Designing a minibinder against replication factor C subunit 5

A phenylalanine near the start of a helix, its large ring flanked in sequence by a proline and an alanine, was the most distinctive residue of the site. It belonged to the target, replication factor C subunit 5 from lamiids, part of the complex that loads sliding clamps onto DNA.

Target sequence: MQSTHMASQQITEEAVYLCTGNPLPKDIEQISYWLLNEPFAISCKRISEIKTRKGLALVDIVREVTMFVFKIKMPADVRVQLINEMADVEYRLTFGCNDKLQLGSLISAFTRARSALVAAAK

The starting design was a helical minibinder of 63 residues: PSRIERLLNKLFGGDYKEIFAEEFSSVWEILSKFDEDDEFYEELFEYFKEYLEELVEEYKERQ

Co-folded model of the target and the binder:
């Protein structure tokens, strides 16, 4: 009985997220994984597809990915640089700047962060 | 001239470069964060090339 109740609670939470149009935590984890691990072309394509399919606003994605970056382990200087770049992207999106341009900017910020993470691991 | 400047001159001439000056400047700012021999630079350049081409084609369709 408790397993059914717990599953019902998870389904109810997903239904609320879908009804409001807010990004699901699992979608943010997936997007963050692509940004940290996949080549630019793949990240661009998959983020664009999930954004369109689920009717997500890029600014909401950036906000949630920013919160996700606070939770992962990385050198402080890399995190600060990435957070600052994402804050700039969020700022420009709130003023209605072009989504395609800002998505490219977001992915480029992660590419630079990934290069710095590789260098730090030496 | 920069690779982006050569692209704009080749595709659009000076008129479209002036019309889309803000978009060009934004693309330049982002690309300038990478060395041109960086392996990622080519992917980013192609992405923004497509972006700029779409802008100009949409503009031409409205003229």
């Amino acid at each position: 009985m408790q397993s059914t109740h717990m599953a019902s609670q998870q389904i109810t939470e997903e239904a609320v997220y879908l009804c409001t149009g807010n990004p699901l935590p699992k979608d943010i984890e997936q997007i963050s994984y692509w940004l940290l691990n996949e080549p630019f072309a793949i990240s661009c394509k998959r983020i664009s597809e999930i954004k369109t399919r689920k009717g997500l606003a890029l600014v909401d994605i950036v906000r949630e990915v920013t919160m996700f970056v606070f939770k992962i382990k990385m050198p402080a200087d890399v995190r600060v640089q990435l957070i600052n770049e994402m804050a700039d992207v969020e700022y420009r999106l709130t003023f209605g700047c072009n989504d395609k341009l800002q998505l490219g900017s977001l992915i480029s910020a992660f590419t630079r962060a990934r290069s710095a993470l590789v260098a730090a691991a030496k | 001239p920069s690779r982006i400047e050569r692209l704009l001159n080749k595709l659009f001439g000076g008129d479209y470069k002036e019309i889309f000056a803000e978009e060009f400047s934004s693309v330049w700012e982002i690309l300038s964060k990478f060395d041109e021999d960086d392996e990622f630079y080519e992917e980013l350049f192609e992405y923004f090339k497509e972006y700029l081409e779409e802008l100009v084609e949409e503009y031409k369709e409205r003229q």

Nothing was measured in a laboratory, and every structure and outcome here was computed. Each variant was made from the running best and compared with it. The starting design held that place at the outset, although the model could not position it on the target with confidence.

1. The model said that E43K weakened the interface with the target. The substitution reversed a charge in the binder's third helix, replacing an acidic side chain with a longer, basic one. Neither design had a reliable placement, so no contact could explain the loss, and the variant was dropped.

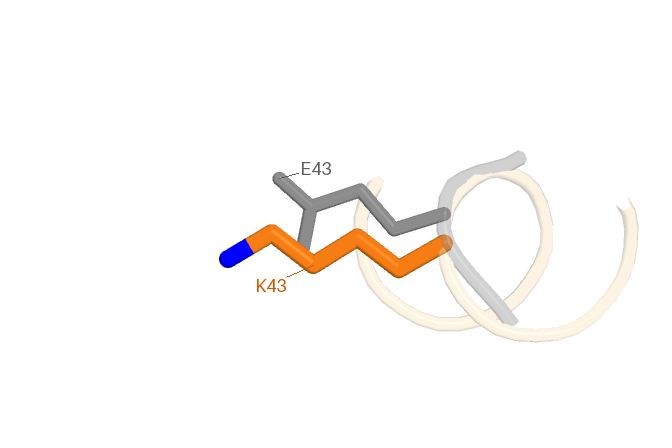
E43K is shown with the old binder laid onto the new pose, the old side chain gray and the new one orange; target residues, blue in close-ups, were too distant to draw. The close-ups each come from a single predicted structure, whose polar contacts are dashed; only those that persist from model to model count as bonds in the text.

2. For G13A+F40D+Y47F+Y51F, the prediction was reduced binding. A flexible loop glycine in the binder gained a methyl group, while the third helix traded a phenylalanine for an acid and lost both tyrosine hydroxyls. The binding geometry remained uncertain, and no single substitution could be blamed.

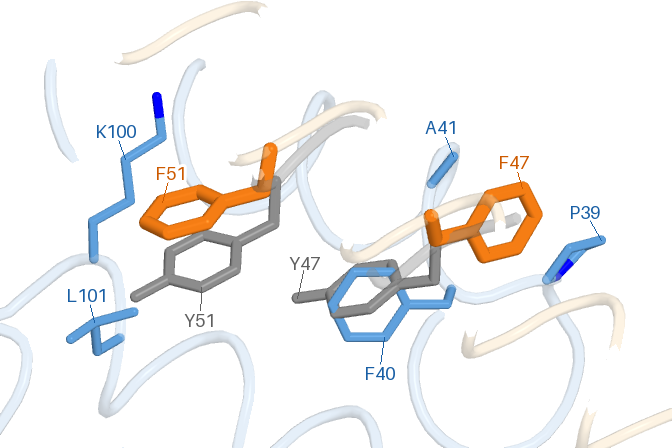
Y47F and Y51F are shown near target Pro39, Phe40, Ala41, Lys100 and Leu101, with the old binder laid onto the new pose.

3. From what the model said, V27I+E29K+F40I+F48Y likely had little effect on binding. The binder's second helix received a larger branched side chain and a charge reversal, while its third lost one ring and gained a hydroxyl on another. This did not settle the binder onto the target, and the starting design stayed.

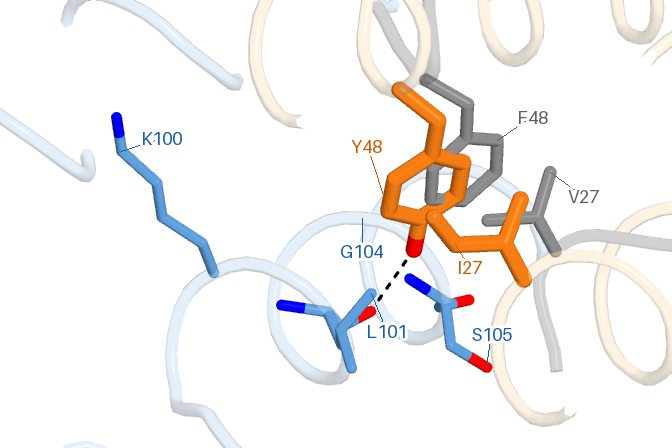
F48Y and V27I are shown with target Lys100, Leu101, Gly104 and Ser105.

4. Relative to the running best, E29Y+E43Y+F48L+E54I made a poorer predicted binder. Three binder glutamates became bulky, uncharged residues, and a leucine replaced the ring at position 48. Adding hydrophobic surface was not enough to define a docking position, and the cause of the decline stayed unclear.

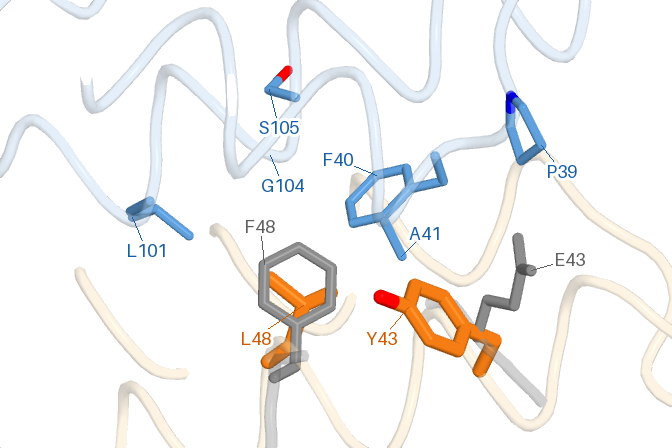
E43Y and F48L are shown with target Pro39, Phe40, Ala41, Leu101, Gly104 and Ser105.

5. According to the model, F34D+Y47E+Y51I+E54D weakened the interface. Acids replaced aromatic rings in a binder loop and in the third helix, where another tyrosine became isoleucine and a glutamate was shortened. Losing rings may have left less surface to bury, but there was no dependable complex to check that against.

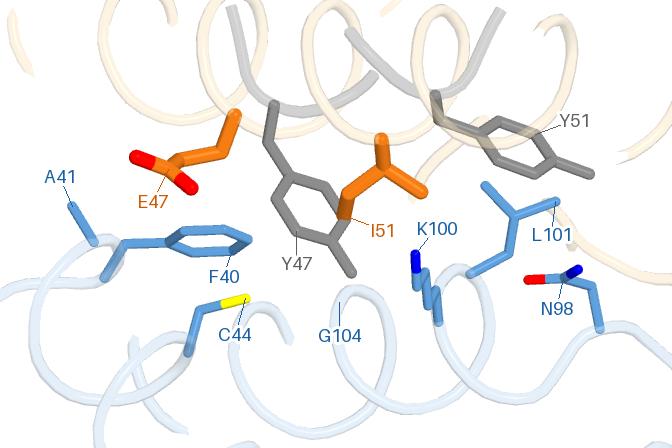
Y47E and Y51I are shown with target Phe40, Ala41, Cys44, Asn98, Lys100, Leu101 and Gly104.

6. Next came F40L, with a prediction of essentially unchanged binding. Binder position 40, in the third helix, stayed hydrophobic but lost its ring. The placement was uncertain with either side chain, so the tie said little about what that position needed, and the phenylalanine was kept.

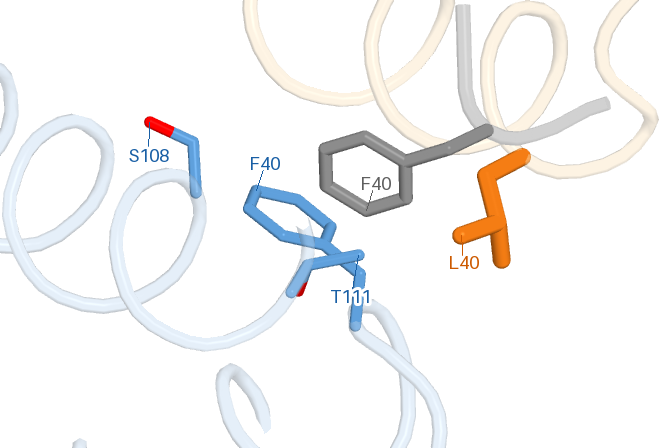
The binder's F40L is shown with target Phe40, Ser108 and Thr111.

7. Going by the model, K33E likely diminished binding. It turned a positive charge in the second helix negative, making an already acidic binder more so. Without a trustworthy pose, the loss could not be tied to any target residue.

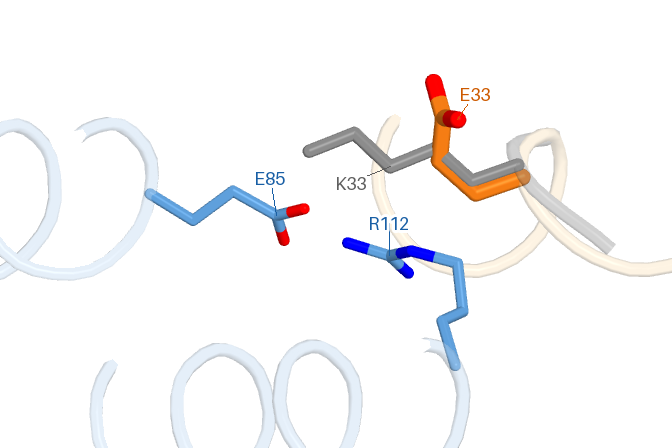
K33E is shown with target Glu85 and Arg112.

8. Compared with the running best, L44F gave a roughly equivalent predicted binder. A flat aromatic ring replaced a leucine in the binder's third helix. The extra bulk left the docking unresolved, and the starting design remained the running best.

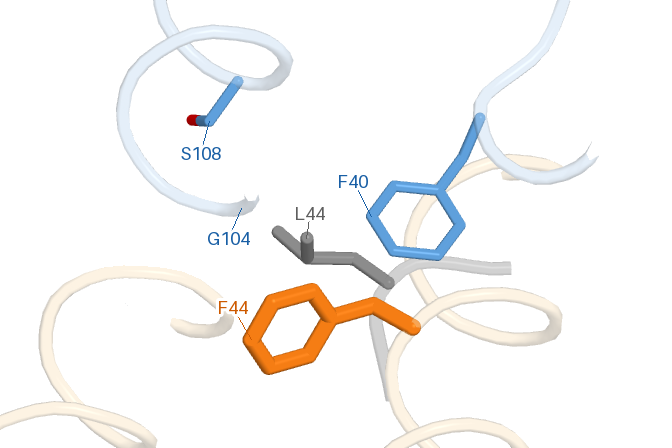
L44F is shown with target Phe40, Gly104 and Ser108.

9. The model indicated that Y47F weakened the interface. Only the hydroxyl of binder Tyr47, in the third helix, was removed. That suggested a use for the group, although the complexes were too uncertain to identify a partner for it, and the tyrosine stayed.

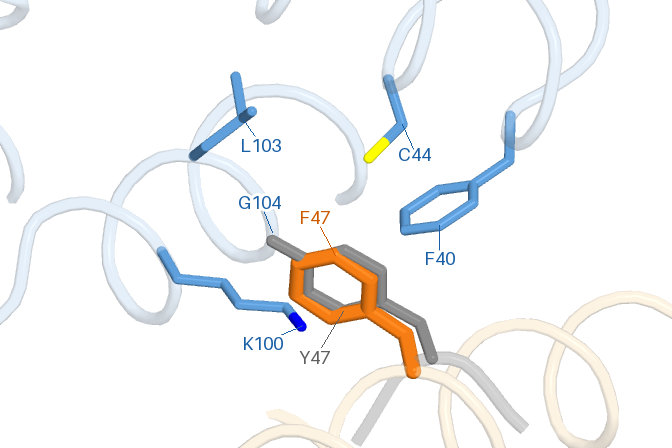
Y47F is shown with target Phe40, Cys44, Lys100, Leu103 and Gly104.

10. For L44I, the prediction was greatly enhanced binding, and the variant became the running best. The binder now took up a confident position, with its Ile44 resting against target Phe40. Leucine and isoleucine have the same atoms, but isoleucine branches one carbon nearer the backbone. Because the larger phenylalanine had made no clear difference here, the gain probably came from shape: this branching may have let the third helix sit properly against the target's ring.

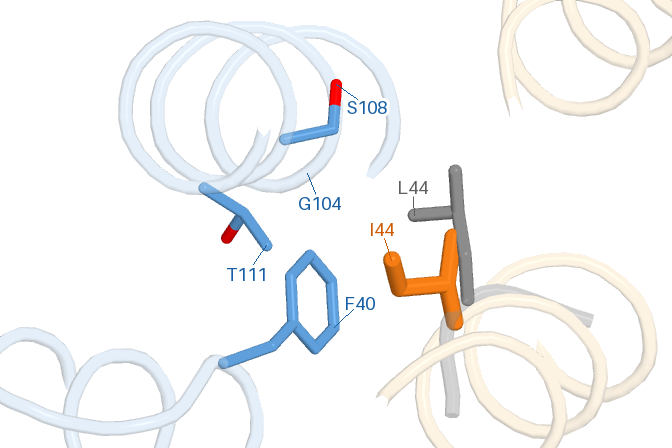
L44I is shown with target Phe40, Gly104, Ser108 and Thr111.

11. From what the model said, E43Q likely had no real effect on binding. Binder Glu43 had touched target Ala41 and hydrogen-bonded to its backbone, and Gln43 made both kinds of contact with target Phe40 as well. The charge therefore seemed dispensable, and the added contacts brought no clear benefit. The design carrying L44I alone stayed.

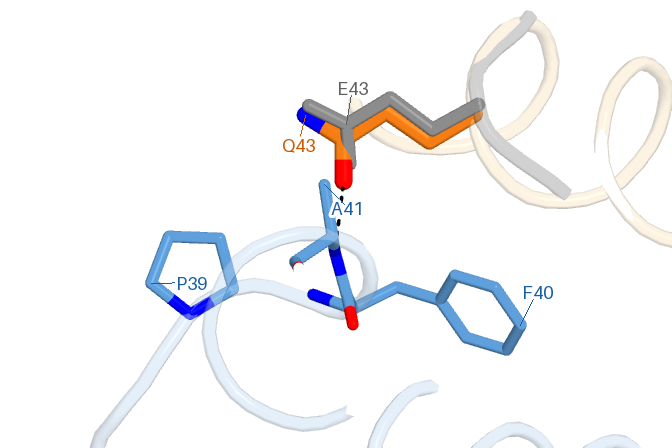
E43Q is shown with target Pro39, Phe40 and Ala41.

12. Relative to the running best, F34L+F40Y+E50Q+Y51W made a far poorer predicted binder. In the binder's loop, Phe34 had lain against target Ser108, Thr111 and Arg112, whereas Leu34 reached only Arg112. Binder Tyr40 stayed on target Thr111 but exchanged Pro39 for Arg114. Neutralizing binder Glu50 removed its salt bridge to target Lys100, while Trp51 kept the tyrosine's partners, target Asn98, Lys100 and Leu101. Gains elsewhere, including a salt bridge from binder Glu29 to target Arg92, did not compensate. Thinner packing at the loop may have contributed, but the four effects could not be separated.

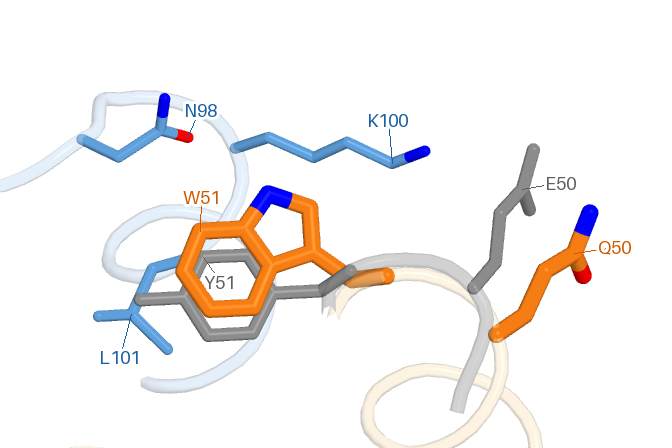
Y51W and E50Q are shown with target Asn98, Lys100 and Leu101.

13. The model said that F34Y weakened the interface. Binder Tyr34 formed hydrogen bonds to target Ser108 and the backbone of Ala109, but gave up the phenylalanine's contact with Thr111. Elsewhere, binder Phe40 left target Pro39 and binder Glu50 lost its salt bridge, although binder Glu29 gained one with target Arg92. Accommodating the hydroxyl may have shifted the binder at a cost the new bonds did not repay, since a polar group must also shed water to enter an interface. Phe34 was retained.

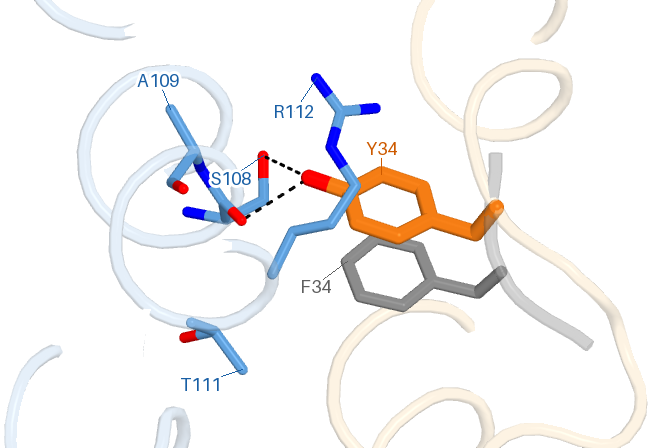
F34Y is shown with target Ser108, Ala109, Thr111 and Arg112.

14. Next came E43D, with binding predicted to stay about the same. The binder's shorter Asp43 still touched target Ala41 but no longer hydrogen-bonded to its backbone. Together with the glutamine result, this suggested that backbone hydrogen bonds from position 43 contributed little. The running best was unchanged.

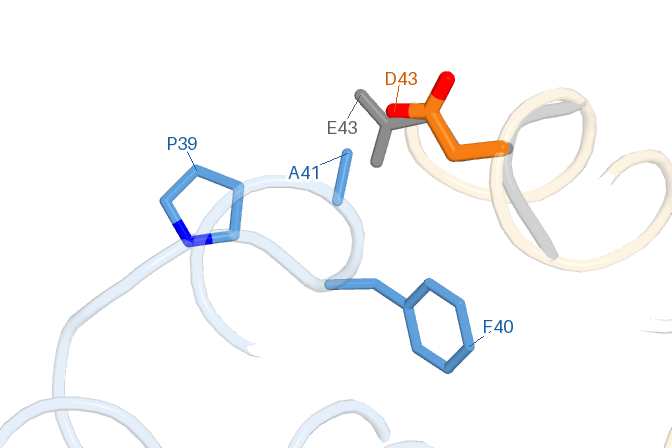
E43D is shown with target Pro39, Phe40 and Ala41.

15. Judging by the model, Y47F, now made alongside Ile44, likely diminished binding by a large margin. Binder Phe47 lay against the same target residues as the tyrosine had, namely Phe40, Cys44, Lys100 and Gly104, but the hydrogen bond to the Lys100 backbone was gone. With the packing partners preserved, that bond was the likeliest explanation, perhaps because it fixed the ring between two target helices. This agreed with the earlier loss from the same substitution, and Tyr47 stayed.

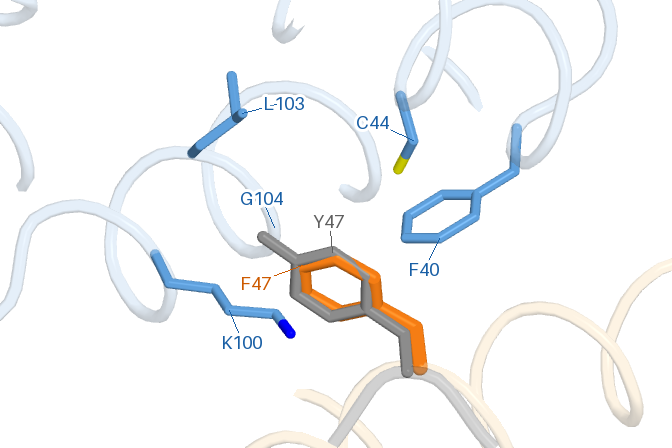
Y47F is shown among target Phe40, Cys44, Lys100, Leu103 and Gly104.

16. Against the running best, F34Y+E43H+Y47R+E50D made a much poorer predicted binder. The original residues had touched the target around Thr111, Ala41, Phe40 and Lys100, respectively, but the variant could no longer be placed reliably. A flexible, charged arginine was plausibly a poor replacement for binder Tyr47, and F34Y had already been harmful alone, yet the share of each substitution was unknown.

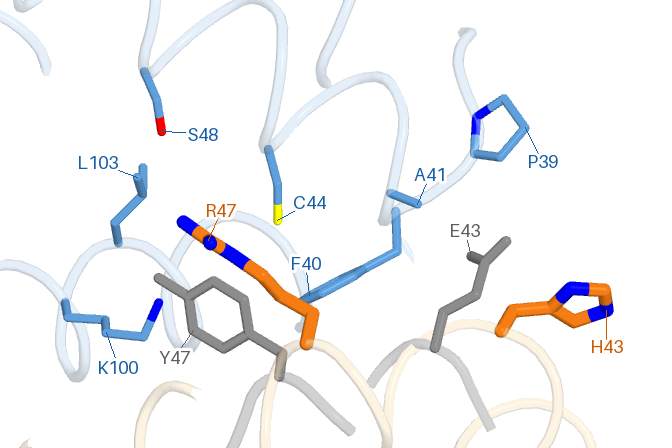
Y47R and E43H are shown near target Phe40, Ala41, Cys44, Ser48 and Lys100, with the variant laid onto the earlier design's pose.

17. According to the model, S26E+E43Q+Y51V+L55M strengthened the interface, and all four substitutions passed into the running best. In the binder's second helix, Ser26 had touched only target Leu101. The longer, acidic Glu26 kept that contact, formed a salt bridge with target Arg92 and hydrogen-bonded to target Gln102. In the third helix, the smaller Val51 stayed on target Lys100 and Leu101 but released Asn98, which binder Met55 now reached, where Leu55 had had no steady partner. Binder Gln43 again engaged target Phe40 and Ala41. Binder Glu23 also met target Leu101, while the Glu50 salt bridge disappeared and so seemed inessential. Since E43Q alone had been neutral, the reach of Glu26 or the repacking near Asn98 offered likelier explanations, though neither was tested separately.

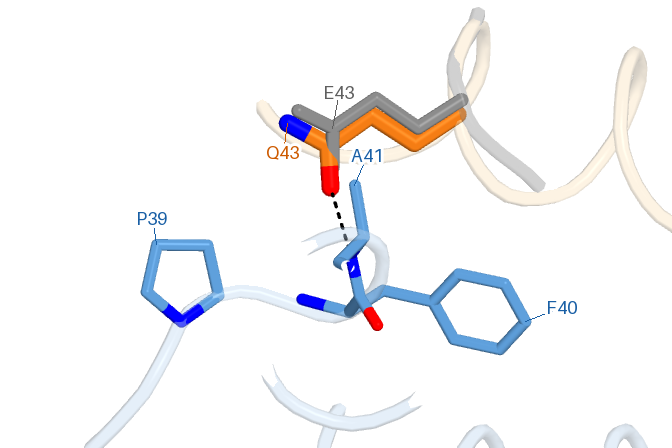
E43Q is shown beside target Pro39, Phe40 and Ala41.

18. For E53F, the prediction was no appreciable change in binding. Neither glutamate nor phenylalanine at this position in the binder's third helix made lasting contact with the target. The ring apparently had no target surface to cover, and it was not carried forward.

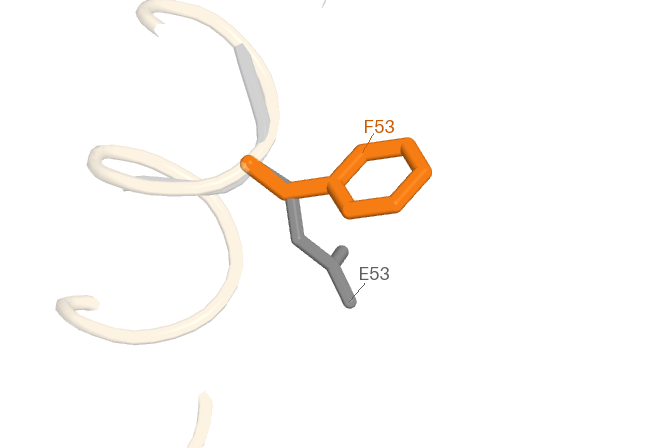
E53F is shown with no target residue near enough to be drawn.

The best design overall was variant 17, which carried S26E+E43Q+L44I+Y51V+L55M relative to the start. Its predicted binding was far better than the starting design's, and its interface was modelled with confidence.

Final sequence: PSRIERLLNKLFGGDYKEIFAEEFSEVWEILSKFDEDDEFYEQIFEYFKEVLEEMVEEYKERQ

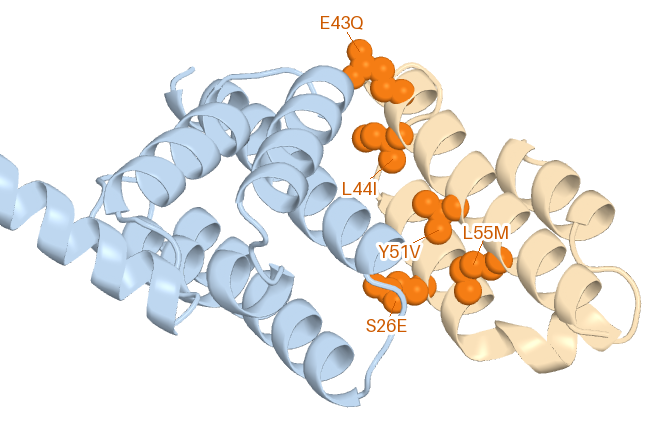
The whole final complex is shown with the target pale blue, the binder pale orange and the side chains that differ from the start as orange spheres.

Taken together, the predictions favored a binder anchored around target Phe40 by two residues of its third helix. Position 44 did best with isoleucine, well ahead of leucine or phenylalanine. Position 47 called for tyrosine, with its ring against target Phe40, Cys44, Lys100 and Gly104 and its hydroxyl bonded to the Lys100 backbone. In the binder's loop, position 34 favored phenylalanine lying across target Ser108, Thr111 and Arg112.

Around these anchors, the predictions favored a combination that included an acid at binder position 26 facing target Arg92, valine at 51 and methionine at 55, although these were supported only as a group. In the final model, binder Val27 and Phe48 also covered target Leu101, and binder Glu54 paired with target Lys100, but none of those positions was varied alone. Binder position 43 accepted glutamate, glutamine or aspartate, and position 53 was indifferent to the one substitution tried.

The predictions argued against replacing binder Tyr47, even with phenylalanine, and against adding a hydroxyl to binder Phe34. Charge reversals at binder positions 33 and 43 were also unfavorable, though they were tried only while the placement was uncertain. Extra hydrogen bonds were no guarantee of better predicted binding, which appeared to depend more on the exact shape of a side chain and on where its polar group landed.